Target, a HipA N-terminal subdomain 1 domain-containing protein from Kosmotogaceae: MRKAVLYYRAEPDRKIPIGFLVFDGKHYSFEYDETALKNSETSSLIDILPFSRQTVTYSNKLFPFFSRRLPDKKRRDYHTILDRFGIRNNAELELLFVNNGRLPTDNFEITEIR

Starting antibody Fv: VH: DVQLQESGPSLVKPSQTLSLTCSVTGDSITNFPWSWIRKFPGNRLEYMGYVFGKRMRDYNPSLKSRISITRDTSKNQYYLDLNSVTTEDTATYYCANNNDDYWGQGTLVTVSA VL: DIVLTQSPATLSVTPGNSVSLSCRASQSIIFRVHWYQQKSHESPRLLIKYALILESGIPSRFRGRGRGTRFRLSINSVETEDFGMYFCQQSNSYPLTFGGGTKLEIK

The two are predicted to dock like this:
Amino acid sequence: MRKAVLYYRAEPDRKIPIGFLVFDGKHYSFEYDETALKNSETSSLIDILPFSRQTVTYSNKLFPFFSRRLPDKKRRDYHTILDRFGIRNNAELELLFVNNGRLPTDNFEITEIR
Amino acid sequence: DVQLQESGPSLVKPSQTLSLTCSVTGDSITNFPWSWIRKFPGNRLEYMGYVFGKRMRDYNPSLKSRISITRDTSKNQYYLDLNSVTTEDTATYYCANNNDDYWGQGTLVTVSA
Amino acid sequence: DIVLTQSPATLSVTPGNSVSLSCRASQSIIFRVHWYQQKSHESPRLLIKYALILESGIPSRFRGRGRGTRFRLSINSVETEDFGMYFCQQSNSYPLTFGGGTKLEIK
């Protein structure tokens, strides 16, 4: 079972937990942090996210919110990236975690509990 | 900047419960997973478990019947309770968020009659 | 449980020389290995995460490499402040486990 925290970087050196991404070996699940749901700073961020506020969201595939942070599989260097990290299978979680799922266009980051 | 400090007894008798406190300053304990890690004589490290939020906990299976990690957000503290200790539980105990490389100084706990 | 076997247990080196420390996993952990340094009377300090990524503030003489089951930590031109214990840790599966450590000591 793999577990990670979705954070929002409110300041360069301050991050706030938003929710939890879990993979049980078969299915992905996402659940919001209860404090984040009640916190006025984070509640409006949650309104634009594609996950249920009331229940755990499940999927057979990595949610688009997370998978859009991965290198495009059509890139010429995609397999070079996999080889650099020793990834033999198409391991989306591994690629997601090596750079904390960061994008230059937002302040979200994903940190595996390790 | 985050700082961690362990506190609790340095000597515990066999069959008793080992109870330690980790005091956290510089951030809210609601923001990170918080771990207990211990170092035995002979330099062997053991990851004991963590707590995060109300629901996320994983304990080392070798300790699962004896260990509890809890938190008090109003005091910004988290705790280790290890039941039914033996001399094999003698170790230096660290509180940590090892993901972000925050560690306490460690506290030696000796289990002895 | 995933067992991490570090070798050698002790490594004696003269400052200025280079060393390589080994960590072997009992099953594939892909690249999910992290390296810690612990000096006497100090807490562990993260050096390298995910086999290859040097932590901020760590000197570039430290380098990680490996994948699958075989990993190495290299220290080019060992300095006097580098002596101490080195541990590998895996985050591939629970329980999280550490290697037995390598003591780096002055020759």

Antibody residues carry the label VH or VL and are numbered sequentially along each chain; unlabelled residues belong to the target. All structures and binding effects described here are computed, and none is measured in a laboratory.

The site spans strands, helices and the end of the target sequence. In the starting model, VH covers the strand residues K3, V5, Y7, K15, P17 and F20, while VL meets a largely helical patch around F85, I87, E94 and V98. The last target residues, E112, I113 and R114, lie between the two chains. The starting design is the first lead, and each variant is built from and compared with the current lead.

Problem: VL F31, in CDR-L1, rests against F85, I87, E94 and V98. What does the substitution VL F31I do?

Solution: The variant outperforms the starting design in silico and becomes the current lead. Of the four contacts, isoleucine keeps only E94. Elsewhere, VL K49 gains contact with R114, VL L52 leaves R84, and VL R67 loses its hydrogen bond to the D83 backbone. A smaller side chain may fit this patch more easily, though the contacts alone do not explain the gain.

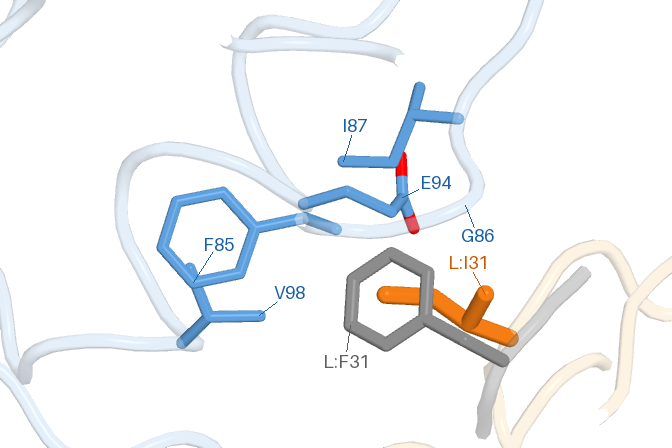
VL F31I is shown near F85, I87, E94 and V98, with the old side chain gray, the new one orange and target residues blue. Here and below, any dashes link polar atoms that lie close in one sampled model; the discussion ignores those that don't recur across predictions.

Problem: VH F52, in CDR-H2, lies on V5, P17 and F20. How does VH F52L compare?

Solution: This substitution is predicted to be deleterious and is dropped. Leucine reaches only F20, although VH Y50 picks up a hydrogen bond to K3. The broad phenyl ring probably spans this hydrophobic strand surface in a way leucine cannot.

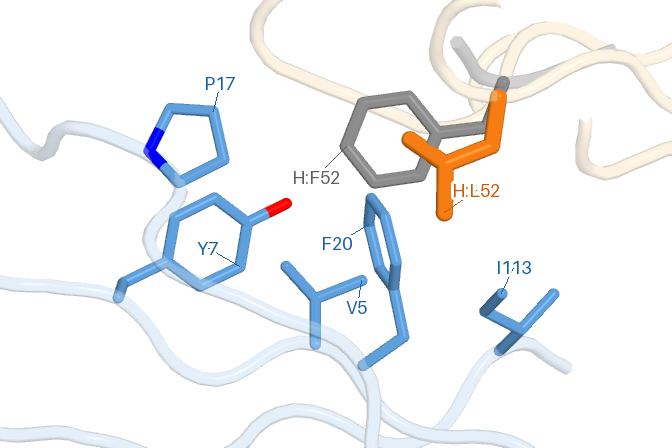
VH F52L is shown with V5, Y7, P17, F20 and I113.

Problem: VH Y50, in CDR-H2, touches I113, while VL S91 and VL L96, in CDR-L3, sit against R114. What follows from combining VH Y50N, VL S91V and VL L96W?

Solution: The variant underperforms badly in silico, so the current lead stands. Its position on the target cannot be modelled reliably. Removing a ring beside I113 while adding bulk around R114 may spoil the fit, but no single substitution can be blamed.

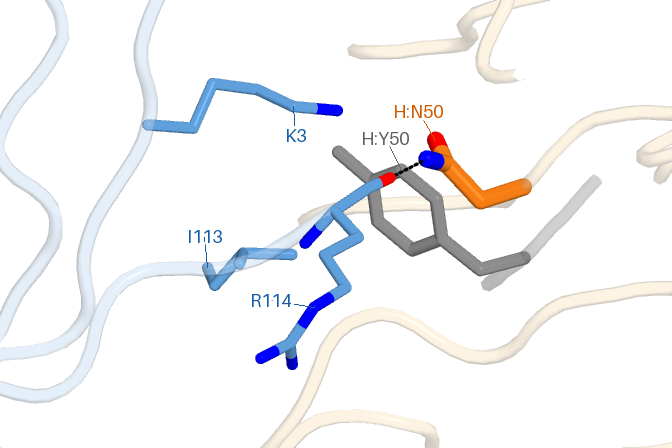
VH Y50N is shown with K3, I113 and R114.

Problem: VH T30, in CDR-H1, grazes P17. VL R32, in CDR-L1, forms a salt bridge with E94 and lies against the like-charged R2. VL Y50, in CDR-L2, covers F97 and V98 and hydrogen-bonds to E112. How do VH T30E, VL R32G and VL Y50K fare together?

Solution: The combination is predicted to be deleterious and is set aside. VH E30 only brushes the target, and VL G32 makes no lasting contact. VL K50 pairs with E112 but sits near the positive R2, and VL I30 replaces VL I31 against E94. Uncovering F97 and V98 is a plausible cost, though the effects cannot be separated.

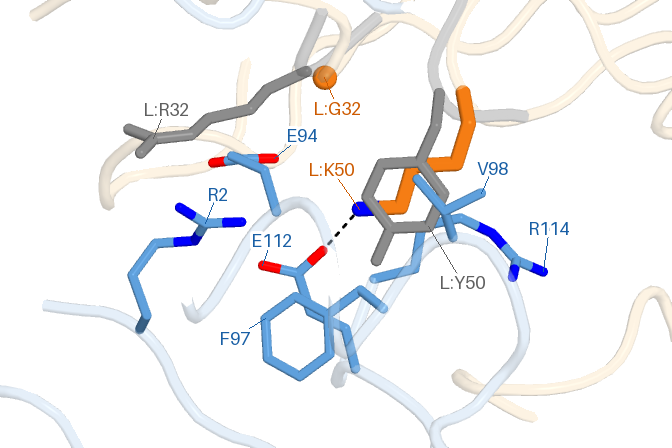
VL Y50K and VL R32G are shown with R2, E94, F97, V98 and E112.

Problem: VH N31, in CDR-H1, touches P17 and hydrogen-bonds to Y7 through its backbone. What is the effect of VH N31D?

Solution: It underperforms in silico, and asparagine stays. Aspartate keeps both contacts, so they offer no explanation. One possibility is the cost of partly burying a charge beside the nonpolar P17.

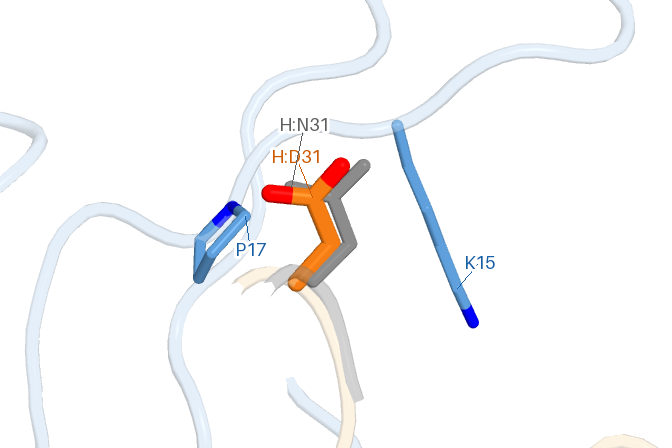
VH N31D is shown with K15 and P17.

Problem: VH Y50 sets its ring against I113. What happens when VH Y50F removes the hydroxyl?

Solution: The change is predicted to be beneficial and joins the current lead. The ring still meets I113, now accompanied by VH M56. K3 gains contact with VL Y94 and a hydrogen bond from the VH R57 backbone, while the VH N31 bond to Y7 is lost. A wholly nonpolar ring may let its neighbors settle closer around I113 and K3.

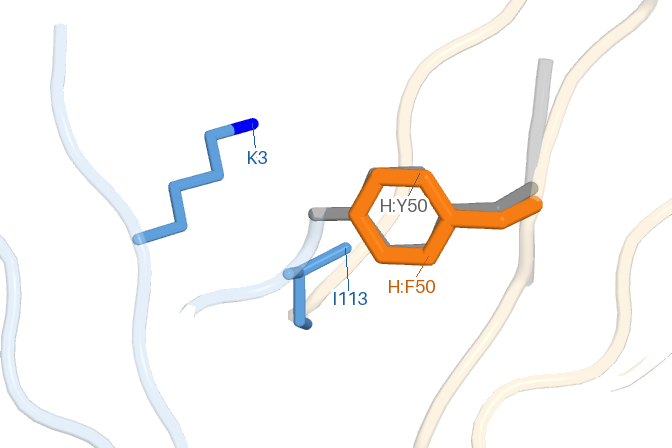
VH Y50F is shown with K3 and I113.

Problem: VH N31 touches P17, VH N98 in CDR-H3 hydrogen-bonds to the R114 backbone, and VL S91 lies against R114. What comes of VH N31L, VH N98W and VL S91D together?

Solution: This set is predicted to be strongly deleterious and is discarded. No dependable model of the complex emerges. Crowding or a buried charge near R114 could be responsible, but neither is tested alone.

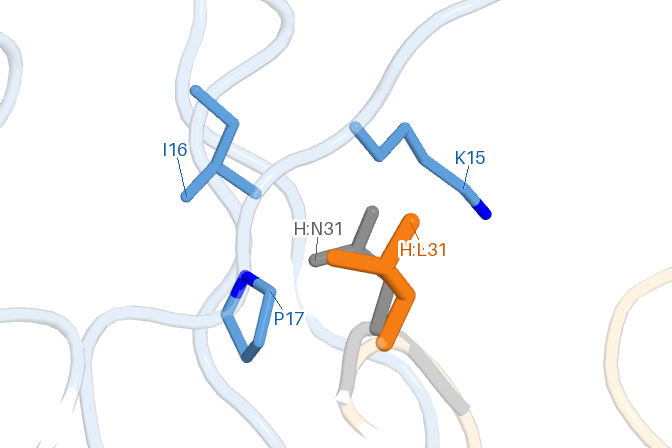
VH N31L is shown with K15, I16 and P17.

Problem: VH F32, in CDR-H1, makes only glancing contact with Y7 in the current lead. How does VH F32L fare?

Solution: It underperforms by a wide margin in silico and is not kept. Leucine packs against Y7, and the VH N31 backbone bond to Y7 returns. However, VH M56 loses K3 and I113, and VH R57 loses its bond to K3. Leucine's particular shape may shift VH toward Y7 at the expense of CDR-H2.

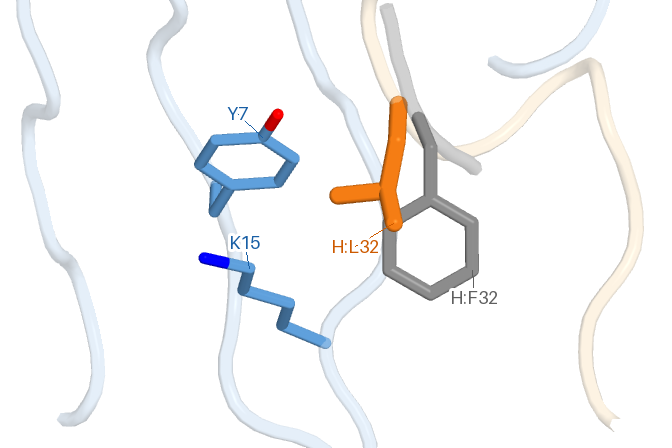
VH F32L is shown with Y7 and K15.

Problem: VL R32 pairs with the negative E94 and lies against the positive R2. What does VL R32S do?

Solution: The variant outperforms the current lead in silico and replaces it. Serine hydrogen-bonds to both R2 and E94. VH N31 regains its bond to Y7, VH D58 packs against K3 and VL I30 reaches A91, while VH M56 leaves I113 and VL Y94 leaves K3. Serine probably relieves charge repulsion while keeping polar contacts that the earlier glycine could not supply.

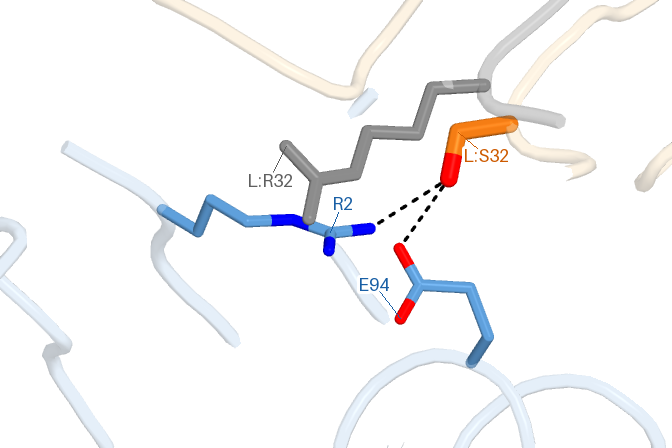
VL R32S is shown with R2 and E94.

Problem: The VH N98 side chain hydrogen-bonds to the R114 backbone. What is the result of VH N98L?

Solution: The substitution is predicted to be deleterious, leaving the current lead unchanged. Leucine rests against R114 but cannot make the side-chain bond, and the VH N99 backbone also loses its bond to R114. In this setting, the new packing apparently fails to repay the lost hydrogen bonds.

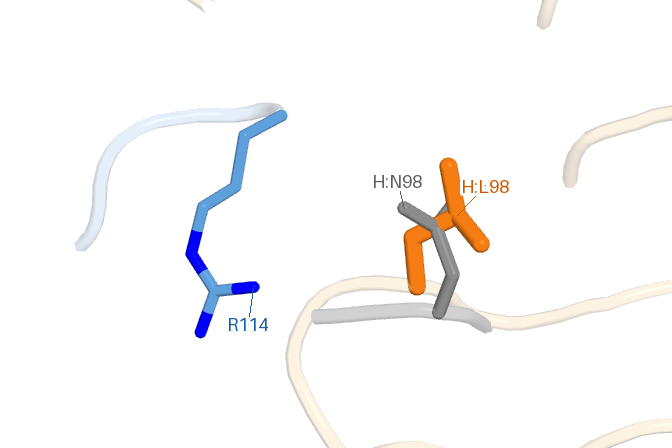
VH N98L is shown with R114.

Problem: VH P33, in CDR-H1, sits against I113. How does VH P33D compare?

Solution: In silico it underperforms severely, so proline stays. The variant has no trustworthy placement on the target. Aspartate would put a charge against a hydrophobic side chain and remove proline's restraint on the loop, either of which could hurt.

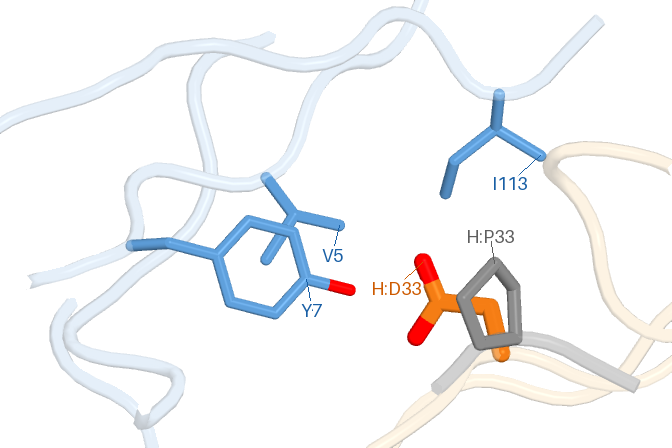
VH P33D, laid onto the earlier design's pose, is shown with V5, Y7 and I113.

Problem: In CDR-H2, VH F50 contacts K3 and I113, and VH R55 forms a salt bridge with E31. VL Y94, in CDR-L3, skims M1. What do VH F50W, VH R55K and VL Y94L do together?

Solution: The combination is predicted to be neutral and is not adopted. VH W50 keeps both contacts and VL L94 settles on M1, but VH K55 has no stable partner. VH D58 loses its packing and salt bridge with K3, and the VL S91 backbone loses a bond to R2. Gains and losses may cancel.

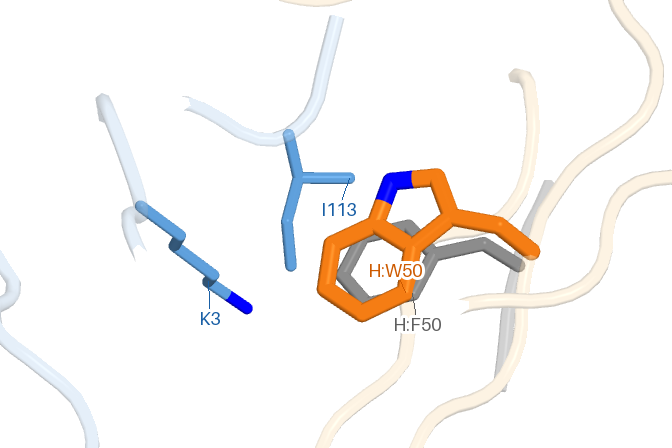
VH F50W is shown with K3 and I113.

Problem: VL N92, in CDR-L3, lightly touches R2 and E94. What is the effect of VL N92G?

Solution: The variant roughly matches the current lead in silico, and asparagine is retained. Glycine still grazes R2, and the missing side chain seems to contribute little.

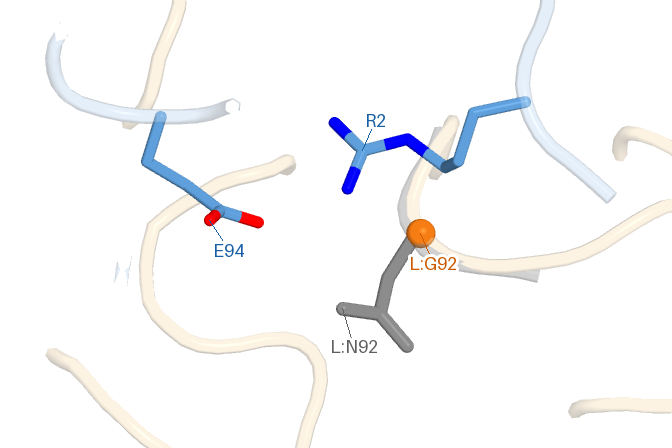
VL N92G is shown with R2 and E94.

Problem: VL I31 now lies against I87 and E94. What happens with VL I31Y?

Solution: Tyrosine underperforms isoleucine in silico and is rejected. It keeps both contacts, adds G86, and hydrogen-bonds to the backbone of G86, I87 and R88, so the contacts do not account for the result. Since phenylalanine also trails isoleucine, a large ring here may carry a cost in fit.

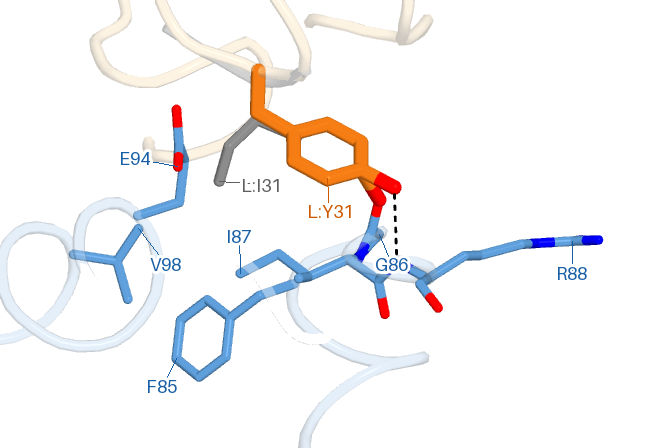
VL I31Y is shown with G86, I87, R88 and E94.

Problem: VH F32 now rests on K15, the backbone of VH R57 in CDR-H2 bonds to K3, and VH N98 bonds to the R114 backbone. How do VH F32G, VH R57F and VH N98L fare together?

Solution: The trio is predicted to be beneficial, and this variant becomes the current lead. VH G32 just brushes Y7, VH F57 keeps the backbone bond to K3, and VH L98 both packs against R114 and bonds to it through its own backbone. VH M56 regains I113 and VL Y94 regains K3. Packing is lost between K3 and both VH M56 and VH D58, and between R114 and VL K49.

VH N98L alone underperforms, so context matters. Glycine may leave room for the leucine to settle while VH N99 keeps its bonds, but no individual substitution can take the credit.

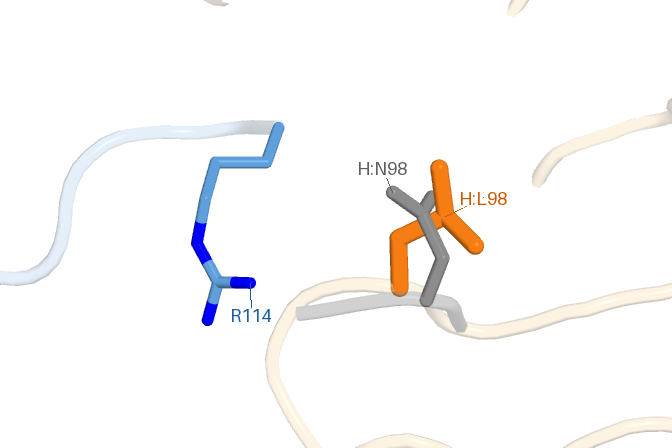
VH N98L is shown beside R114.

Problem: In the current lead, VL N92 makes faint contact with M1, R2 and E94. What does VL N92G do in this background?

Solution: Again it is predicted to be neutral and is left out. Glycine skims R2, VL R67 gains contact with G86, and VL Y94 loses K3. Both tests suggest that this side chain matters little.

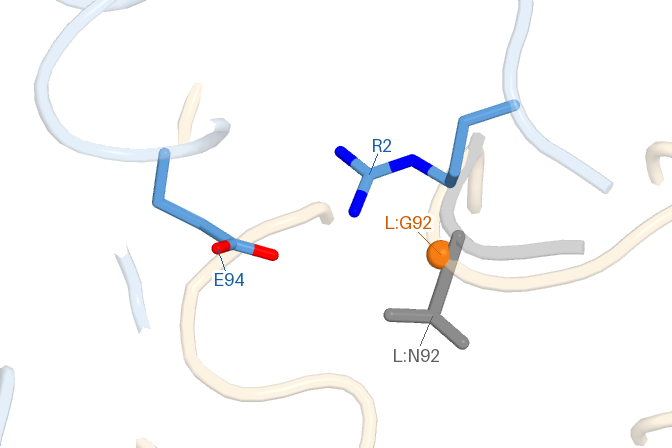
VL N92G is shown beside R2 and E94.

The best design overall carries VH F32G, VH Y50F, VH R57F, VH N98L, VL F31I and VL R32S. It far outperforms the starting design in silico, and its interface is modelled with confidence.

Final design: VH: DVQLQESGPSLVKPSQTLSLTCSVTGDSITNGPWSWIRKFPGNRLEYMGFVFGKRMFDYNPSLKSRISITRDTSKNQYYLDLNSVTTEDTATYYCANLNDDYWGQGTLVTVSA VL: DIVLTQSPATLSVTPGNSVSLSCRASQSIIISVHWYQQKSHESPRLLIKYALILESGIPSRFRGRGRGTRFRLSINSVETEDFGMYFCQQSNSYPLTFGGGTKLEIK

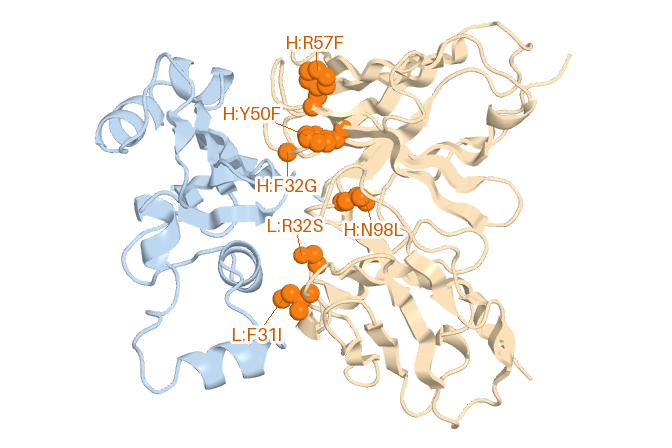
The whole final complex is shown with the target pale blue, the antibody pale orange and side chains that differ from the start as orange spheres.

The predictions favor a binder that surrounds the end of the target sequence with nonpolar packing and hydrogen bonds. I113 is met by VH P33, VH M56 and a ring at VH 50, where phenylalanine is preferred to tyrosine. R114 lies against VH L98, VL H34 and VL L96, while VH N99 and VL Q89 bond to its backbone. On the strands, the favored design keeps the aromatic VH F52 over V5, P17 and F20, with salt bridges from VH R55 to E31, VH D58 to K3 and VH D100 to K15. On the helical side, it uses a compact hydrophobic residue at VL 31, a small uncharged polar one at VL 32 beside R2, and VL Y50 over F97 and V98.

The predictions argue against aspartate at VH 31 or VH 33, leucine at VH 32 or VH 52, aromatic rings at VL 31, and arginine at VL 32. Combinations that bring tryptophan beside R114 while replacing VL S91 also fare poorly. Leucine at VH 98 is favored only in the company of VH G32 and VH F57, so these three are best carried together.